Target, a DUF4440 domain-containing protein: MTDEELILECWNAQLDAMDAADTAALGACFTPDAHLVHMTGRVQPLDSWLAGIRAGQFVYHRIDRRSVTVTDVTGTTAHLVGHVTTGITDDGSGQAWPLRMAQTYVRSGDSWLCSESRVTFDR

Starting antibody Fv: VH: QVQLVQSGAEVKKPGASVKVSCKGSGYDFEGSIIHWVRQAPGQRLEWIGEIFTYDRETKYNQKFKGRVTLTVDISASTAYMELSSLRSEDTAVYYCAREHNGIRFVIWGQGTLVTVSS VL: DVVMTQSPLSLPVTPGEPASISCRSSQSLDDSDGNSILNWYLQKPGQSPQLLIYGVSFRASGVPDRFSGSGSGTDFTLKISRVEAEDVGVYYCMQENADNQTFGQGTKVEIK

A model of the two together, with the target as the first chain:
């Protein structure tokens, strides 16, 4: 598989894990020191984000994968921008939020892991 | 149903301390962010600070740093705000509020009136 | 700190008519991607505040579609397309950054 294909495999595994609230599978997609930047600007370490998913502080419903682009691939780093639509609030309202996810990937052996995910509203 | 239920009203003298409780229910309390906000009579809302219940990490509004302590008891699903060296200007309704999906103050407690009078 | 200034501070309304509340910040609320983070809260008489609008324009769960938010930079607006009696109370805008959150003075909406 190419580096781009491996990065996209990691991206899709993240979204599957988020939709399933599978924090073990989700954590395996990231470097141990990874962090999230939420649309409000809050920076959150990976472990605290996963704990939030387990606690229902973050809930991702029906992730629609609108587009994804991998750029700036080197032998050790890459960038990805994905556009998704998901309902984040779990009260049964079904509200869908357009999100832009800008991610940094690093090579880890024969695979690629996310080290930073920055989420903004996709306007 | 997610709820935050606060302790009852308090009357304190200047120089004393007060500890307000905020019990969460309807969700897994560990891994949430609890904020504290106050409203003095006729004044705007004012953020006091926050605590992450997972690792007890806190952030404080600098106005209150040194006088406020935020804590949690995970087994009781309860957050606490303690404010020391009380002054008459600390008379206010104190609210706890939950952050959800990175959105601040989605769910609010009912408020706790703290009256500081000489 | 970022100062939030609302206008008007008092807004008497007739039920069925539109209402508009302005919120201005002392500095731009835009992030590096051009997105702004600005929330609106309503405090009904005798109640705790409740979230209405987050991220400038997104309605919180259960909030009627007669409420809408807009704006960017330093200027933000909350609109109620047709005011109902249950909409009375004090409306607050709020900005947030990594270190602090600040609220506007509030706009009291009441029936004429």
């Amino acid at each position: 598989m190419t580096d781009e294909e491996l990065i996209l495999e990691c991206w899709n595994a993240q979204l599957d894990a988020m939709d399933a609230a599978d924090t073990a599978a989700l954590g395996a997609c990231f470097t141990p020191d990874a962090h999230l930047v939420h649309m409000t600007g809050r920076v959150q370490p990976l472990d605290s984000w996963l704990a939030g998913i387990r606690a229902g502080q973050f809930v991702y419903h029906r992730i629609d994968r609108r587009s994804v682009t991998v750029t700036d691939v080197t032998g050790t780093t890459a960038h990805l921008v994905g556009h998704v639509t998901t309902g984040i609030t779990d009260d049964g309202s079904g509200q869908a939020w357009p999100l832009r996810m800008a991610q940094t990937y690093v090579r880890s052996g024969d695979s690629w892991l996310c080290s930073e995910s920055r989420v903004t509203f996709d306007r | 149903q997610v709820q935050l239920v606060q302790s009852g009203a308090e009357v304190k003298k200047p120089g004393a301390s007060v500890k307000v409780s905020c019990k969460g229910s309807g969700y897994d309390f560990e891994g949430s962010i609890i904020h504290w906000v106050r409203q003095a009579p006729g004044q705007r809302l004012e953020w006091i600070g926050e605590i992450f219940t997972y690792d007890r990490e806190t952030k404080y509004n600098q106005k209150f740093k040194g006088r406020v302590t935020l804590t949690v008891d995970i087994s009781a699903s309860t957050a606490y705000m303690e404010l020391s060296s009380l002054r008459s200007e600390d008379t206010a309704v104190y609210y706890c509020a939950r952050e959800h999906n990175g959105i601040r103050f989605v769910i609010w407690g009912q408020g706790t009136l703290v009256t500081v009078s000489s | 700190d970022v100062v939030m200034t609302q206008s008007p501070l008092s807004l008497p309304v007739t039920p069925g008519e539109p209402a508009s509340i302005s919120c201005r910040s002392s500095q731009s609320l835009d992030d590096s991607d051009g997105n702004s983070i600005l929330n609106w809260y309503l405090q009904k008489p005798g109640q705790s505040p409740q979230l209405l609008i987050y991220g400038v324009s997104f309605r919180a769960s259960g909030v009627p579609d007669r409420f809408s938010g807009s704006g960017s930079g330093t200027d933000f607006t909350l609109k109620i397309s047709r005011v109902e009696a249950e909409d009375v109370g004090v409306y607050y805008c709020m900005q947030e950054n990594a270190d602090n959150q600040t609220f506007g003075q509030g706009t009291k909406v009441e029936i004429k």

The site spans target Met39 to Gln44, a helix bearing Ser48 and Ala55, the loop around Gln57, and a patch around Trp97, Arg100 and Phe121. Binder residues carry H: (heavy) or L: (light) and are numbered sequentially along each chain; unprefixed residues belong to the target. All structures and binding changes here are computed, not measured. Each design is compared with the reference, the best so far, initially the starting Fv.

## Design 1

H:Glu99 forms a salt bridge with Arg42 and a backbone hydrogen bond to Gln57, while L:Glu96 rests against Thr40. Does H:p.Glu99Gln with L:p.Glu96Asn strengthen predicted binding?

Result: No, predicted binding gets far weaker. No reliable structure emerges, but removing two negative charges near Arg42 may be the cause.

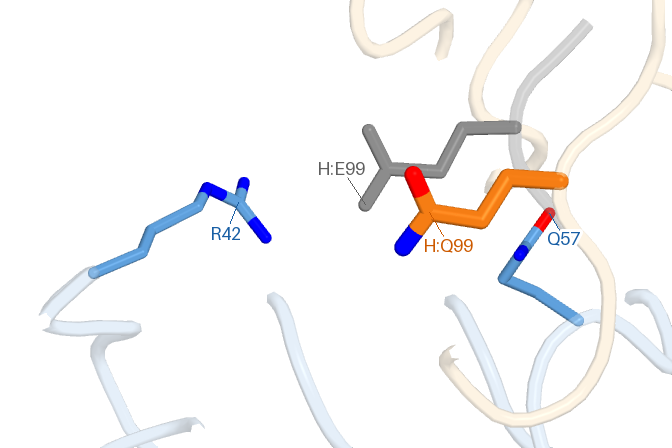
H:p.Glu99Gln beside Arg42 and Gln57, with the old side chain gray, the new one orange and target residues blue. The close-ups each come from a single predicted structure, whose polar contacts are dashed; the text goes by what most predictions agree on, which may be fewer bonds.

## Design 2

H:Asn101 hydrogen-bonds to the backbones of Gln57, Val59 and Ile88 and touches Phe58; L:Ile37 contacts Met39. Evaluate H:p.Asn101Ile with L:p.Ile37Gln: better predicted binder, worse, or equivalent?

Result: A worse binder, by prediction. Its placement is uncertain. Isoleucine cannot make side-chain hydrogen bonds and glutamine may suit methionine poorly, so either could contribute.

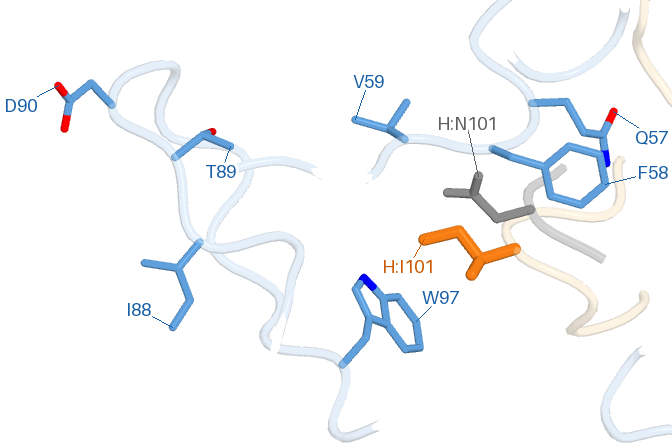
H:p.Asn101Ile among Gln57, Phe58, Val59 and Ile88.

## Design 3

H:Gly31 grazes Gly52, Ala55 and Gln57, and H:Arg104 lies near the likewise positive Arg42. Is modelled complex formation favoured or disfavoured by H:p.Gly31Ile with H:p.Arg104Gln?

Result: Strongly disfavoured in the model. The new contacts are unresolved, but isoleucine may crowd the helix, outweighing any relief of charge repulsion.

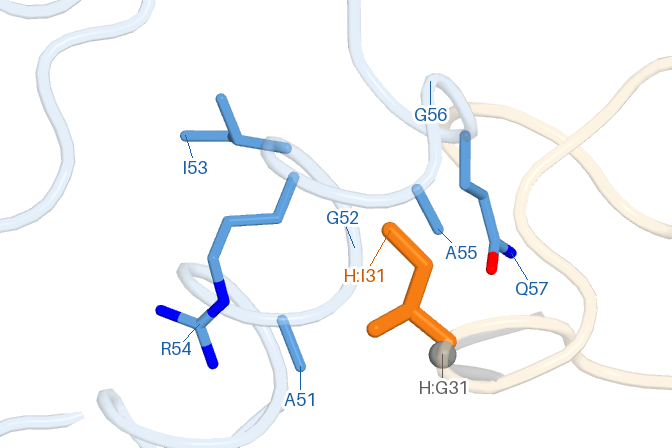
H:p.Gly31Ile, overlaid on the reference pose, near Gly52, Ala55 and Gln57.

## Design 4

H:Glu99 and H:Arg104 present opposite charges to Arg42. Would the variant with H:p.Glu99Thr and H:p.Arg104Trp be expected to bind more weakly than the reference, or more strongly?

Result: Probably neither; predicted binding is roughly equal, and the reference stays. H:Thr99 hydrogen-bonds to Gln57, H:Trp104 lies against Met39, and L:Ala98 gains a backbone bond with Thr40. These contacts and the removed repulsion may offset the lost salt bridge.

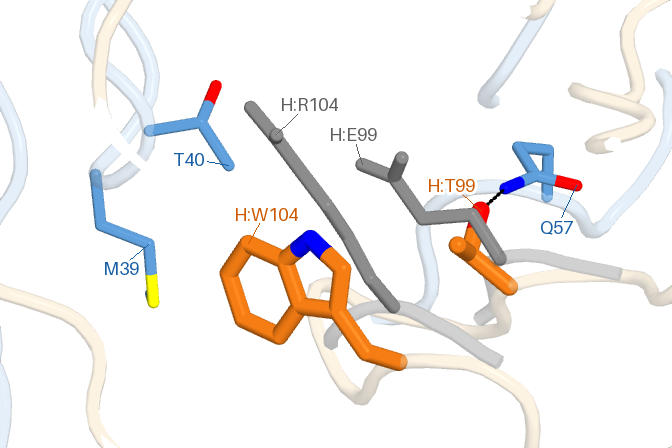
H:p.Arg104Trp and H:p.Glu99Thr near Met39, Thr40 and Gln57, with the old binder overlaid on the new pose.

## Design 5

H:Ser32 only brushes Gln57, and L:Asp33 scarcely reaches Arg100 and Thr120. Does H:p.Ser32Tyr with L:p.Asp33Asn strengthen predicted binding?

Result: Yes, predicted binding is far stronger, and this becomes the reference. H:Tyr32 covers Ala55, Gly56 and Gln57 and hydrogen-bonds to their backbone, while L:Ala98 gains a backbone bond with Thr40. L:Asn33 remains peripheral. The contacts suggest that tyrosine spans a gap serine cannot, though the substitutions are not tested separately.

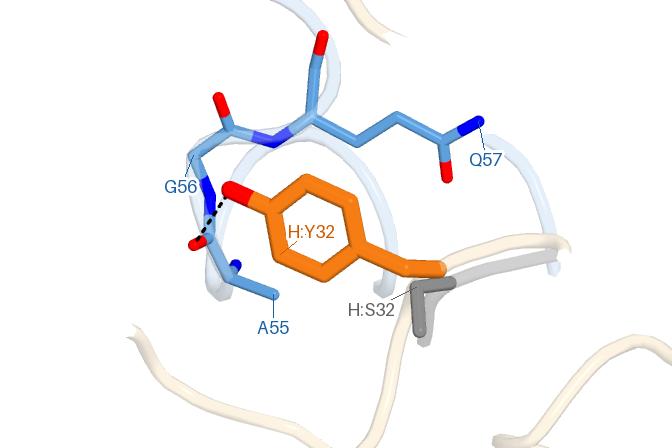
H:p.Ser32Tyr beside Ala55, Gly56 and Gln57.

## Design 6

H:His100 hydrogen-bonds to the Gln57 backbone, and H:Asn101 to the backbones of Gln57 and Val59. Evaluate H:p.His100Leu with H:p.Asn101Asp: better predicted binder, worse, or equivalent?

Result: A far worse predicted binder. H:Leu100 touches Gln57 without the hydrogen bond, while H:Asp101 keeps the asparagine's bonds. The cost may lie in losing histidine's polar contact or in partly burying a charge.

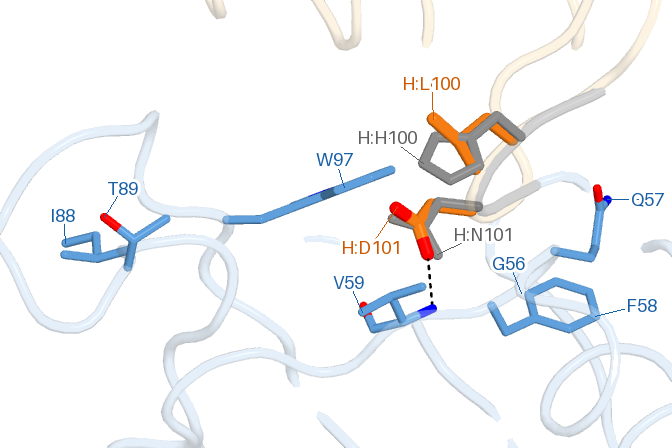
H:p.Asn101Asp and H:p.His100Leu near Gln57, Val59 and Ile88.

## Design 7

H:Tyr32 lies along Ala55 to Gln57, and H:Ile103 leans on Trp97. Is modelled complex formation favoured or disfavoured by H:p.Tyr32Ser with H:p.Ile103Gly?

Result: Disfavoured in the model. H:Ser32 only skims Ala55 and Gln57, and H:Gly103 makes no lasting contact. New contacts elsewhere, including a hydrogen bond from H:Tyr54 to Asp47, apparently fail to repay the lost packing.

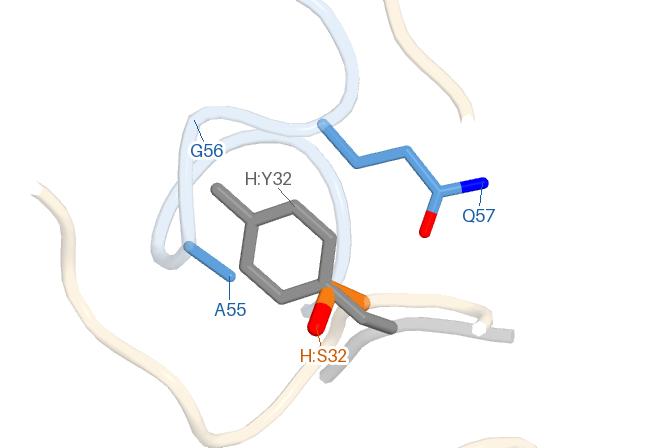
H:p.Tyr32Ser beside Ala55, Gly56 and Gln57.

## Design 8

H:Phe52 sits against Ser48; L:Asn35 hydrogen-bonds to the Phe121 backbone and touches Arg123. Would the variant with H:p.Phe52His and L:p.Asn35Asp be expected to bind more weakly than the reference, or more strongly?

Result: Much more weakly, the model predicts, with no dependable pose. Histidine is more polar than phenylalanine, and aspartate lacks asparagine's side-chain hydrogen-bond donor; either could matter.

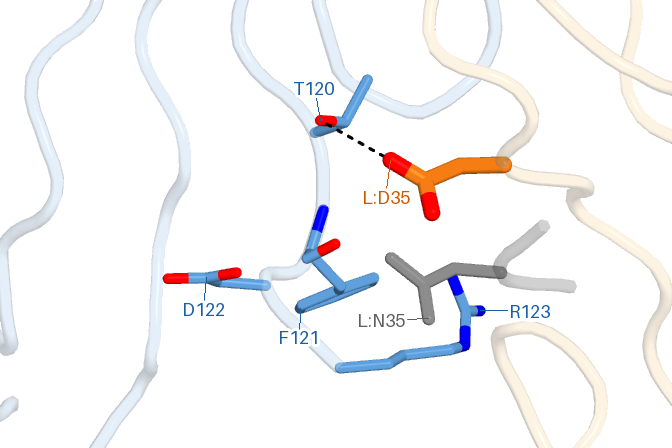
L:p.Asn35Asp near Thr120, Phe121, Asp122 and Arg123.

## Design 9

H:Gly31 lightly touches Ala51, Gly52, Ala55 and Gln57, and the L:Arg59 backbone hydrogen-bonds to Gln95. Does H:p.Gly31Leu with L:p.Arg59Ser strengthen predicted binding?

Result: No, predicted binding gets far weaker. The geometry is uncertain, but as in design 3, there may be little room for bulk beside the helix.

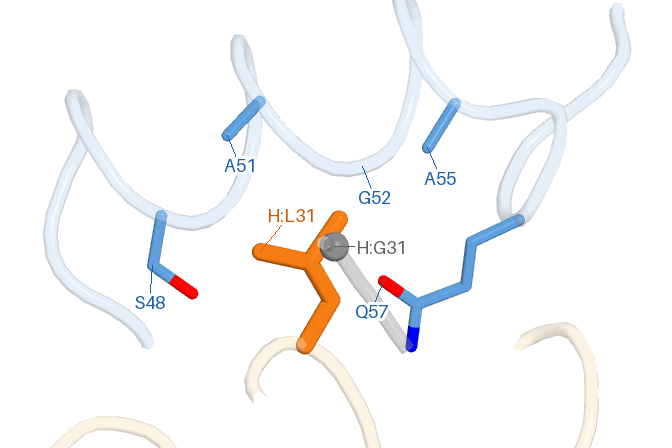
H:p.Gly31Leu near Ala51, Gly52 and Ala55.

## Design 10

H:Glu99 pairs with Arg42; L:Ala98 shares a backbone hydrogen bond with Thr40 and nestles against Gly41 and Arg42. Evaluate H:p.Glu99Ser with L:p.Ala98Val: better predicted binder, worse, or equivalent?

Result: A far worse predicted binder, which cannot be placed reliably. Serine gives up the salt bridge, and branched valine may obstruct the close backbone approach.

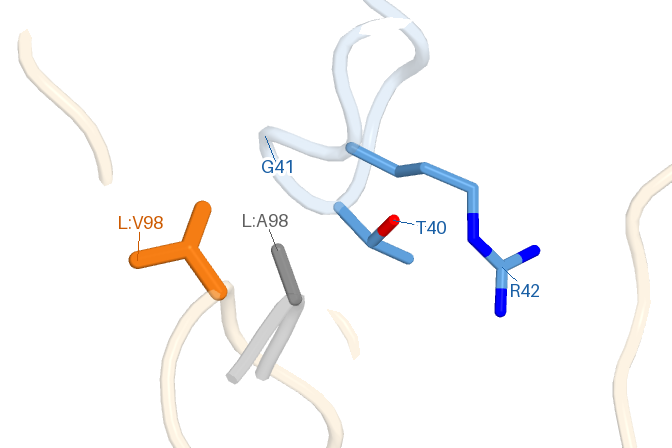
L:p.Ala98Val, overlaid on the reference pose, beside Thr40, Gly41 and Arg42.

## Design 11

H:Glu99 holds its salt bridge to Arg42, and H:Gly102 just reaches Phe58. Is modelled complex formation favoured or disfavoured by H:p.Glu99Thr with H:p.Gly102Tyr?

Result: Strongly disfavoured in the model. H:Tyr102 contacts His38, Met39, Trp97, Leu99 and Val119 and hydrogen-bonds to Tyr60, while H:Thr99 merely grazes Gln57. Contacts alone do not explain this, since design 4 tolerates the same threonine. The tyrosine may strain the loop, or threonine may need H:Trp104 alongside it.

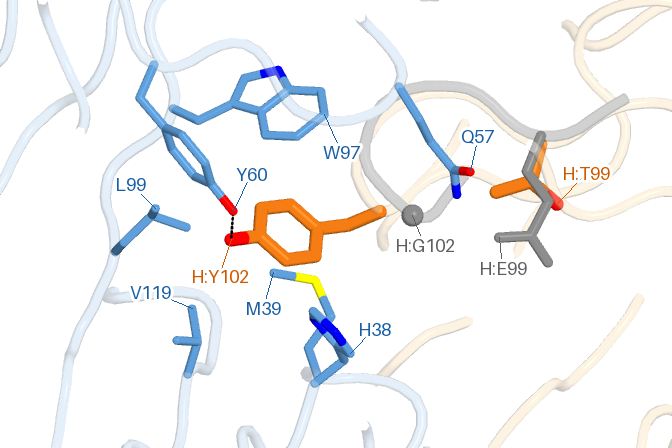
H:p.Gly102Tyr and H:p.Glu99Thr among His38, Met39, Gln57, Tyr60 and Trp97.

## Design 12

H:Ile33 rests on Arg42, and L:Asn33 has only glancing contact with Arg100 and Thr120. Would the variant with H:p.Ile33Phe and L:p.Asn33Asp be expected to bind more weakly than the reference, or more strongly?

Result: Much more strongly, the model predicts, and this becomes the reference. H:Phe33 covers both Arg42 and Gln44. The restored L:Asp33 now forms a salt bridge with Arg100 and a hydrogen bond to Thr120. A broad ring suits the flat ends of arginine and glutamine, so packing and charge pairing may both contribute.

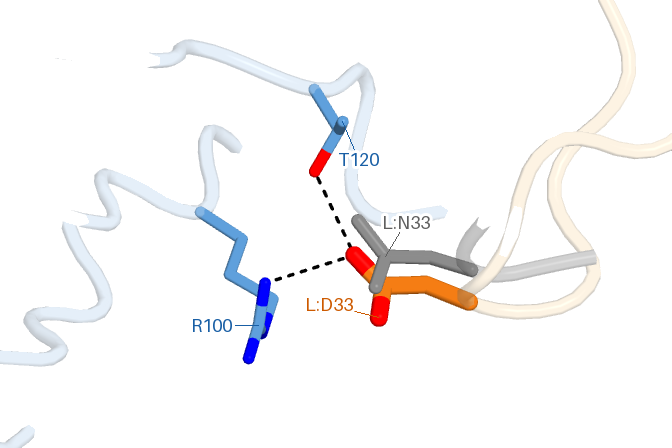
L:p.Asn33Asp beside Arg100 and Thr120.

## Design 13

L:Asp33 engages Arg100 and Thr120, while L:Ala98 adjoins Thr40, Gly41 and Arg42. Does L:p.Asp33Gly with L:p.Ala98Tyr strengthen predicted binding?

Result: No, predicted binding stays about the same, and the reference is kept. L:Gly33 only brushes Thr120 and Arg123, and L:Tyr98 finds no stable partner. New backbone bonds from H:Phe33 and H:Gly102 to Gln57 may compensate, so the Arg100 salt bridge appears dispensable.

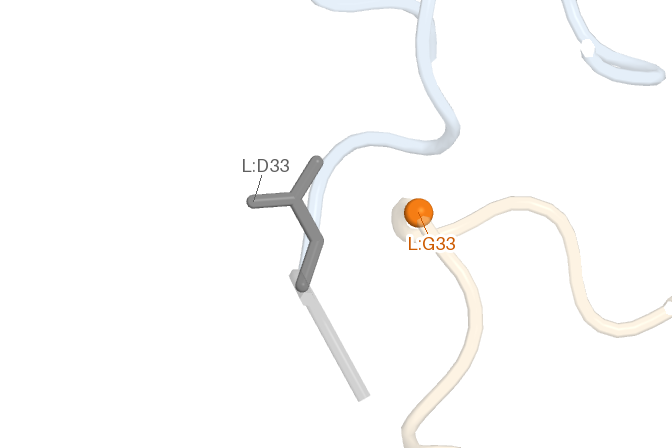
L:p.Asp33Gly, with the old binder overlaid on the new pose and no target residue near enough to draw.

## Design 14

H:Phe33 lies across Arg42 and Gln44, and L:Gly55 hardly meets Phe121. Evaluate H:p.Phe33Asp with L:p.Gly55Asn: better predicted binder, worse, or equivalent?

Result: A far worse predicted binder. H:Asp33 forms a salt bridge with Arg42 and hydrogen-bonds to Gln57, and L:Asn55 contacts Phe121. However, H:Glu50 loses its own bridge to Arg42. The design seems to trade one charge pair for another while sacrificing aromatic packing.

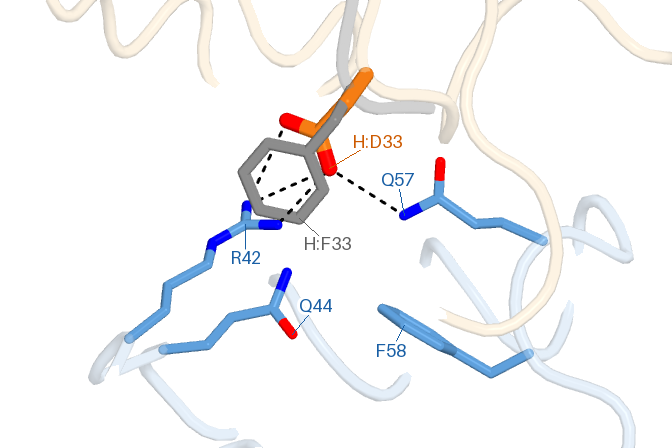
H:p.Phe33Asp near Arg42, Gln44, Gln57 and Phe58.

## Design 15

H:Asn101 shares a backbone bond with Gln57 and touches Val59 and Ile88; L:Ile37 contacts Met39 and Thr40. Is modelled complex formation favoured or disfavoured by H:p.Asn101His with L:p.Ile37Phe?

Result: Neither; modelled formation is essentially unaffected, and the reference stays. H:His101 keeps the backbone bond and touches Val59 and Asp90, while L:Phe37 also reaches Phe121. L:Phe58 loses Phe121 and L:Asp33 loses its salt bridge, so gains and losses plausibly cancel.

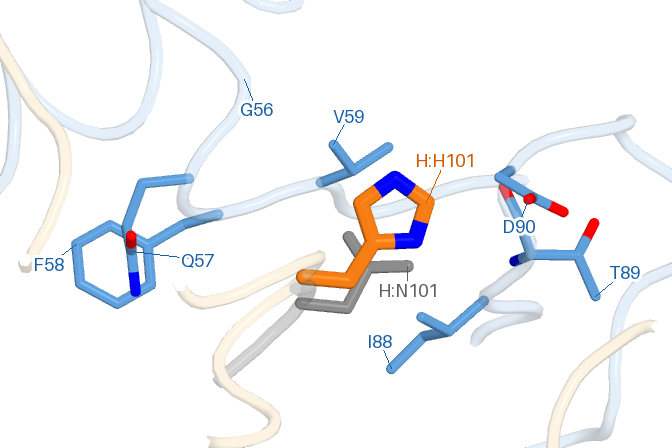
H:p.Asn101His near Gln57, Val59, Ile88 and Asp90.

## What the target wants

The best overall is design 12: VH: QVQLVQSGAEVKKPGASVKVSCKGSGYDFEGYFIHWVRQAPGQRLEWIGEIFTYDRETKYNQKFKGRVTLTVDISASTAYMELSSLRSEDTAVYYCAREHNGIRFVIWGQGTLVTVSS VL: DVVMTQSPLSLPVTPGEPASISCRSSQSLDDSDGNSILNWYLQKPGQSPQLLIYGVSFRASGVPDRFSGSGSGTDFTLKISRVEAEDVGVYYCMQENADNQTFGQGTKVEIK

It differs from the start only by H:p.Ser32Tyr and H:p.Ile33Phe, and is predicted to bind far better, through a confidently modelled interface.

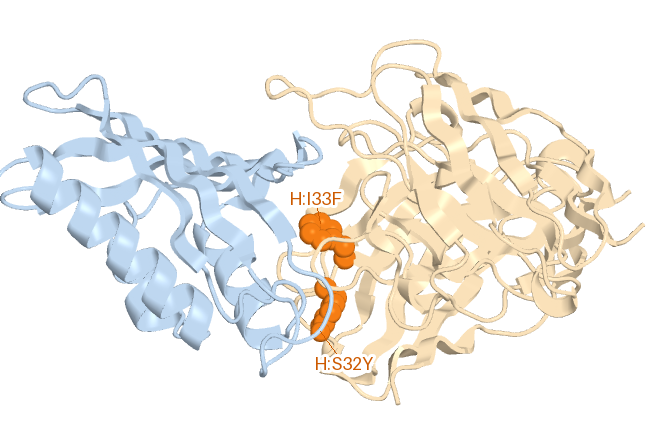
The final complex, with the target pale blue, the binder pale orange and side chains differing from the start as orange spheres.

The predictions favour neighbouring aromatics: H:Tyr32 to pack and hydrogen-bond where the helix meets the Gln57 loop, and H:Phe33 to cover Arg42 and Gln44. Around them, they favour acidic H:Glu50 and H:Glu99 facing Arg42, neutral polar residues at H:101 and L:35 against target backbone, and hydrophobic side chains at H:52, H:103 and L:37 against Ser48, Trp97 and Met39 respectively.

They disfavour designs with bulk at H:31 or H:102, or aspartate at H:33, H:101 or L:35. Replacing H:Glu99 is tolerated only in the design carrying H:Trp104, while L:33 appears more flexible and L:98 follows no simple size rule. Because every design pairs two substitutions, these single-position preferences remain inferences.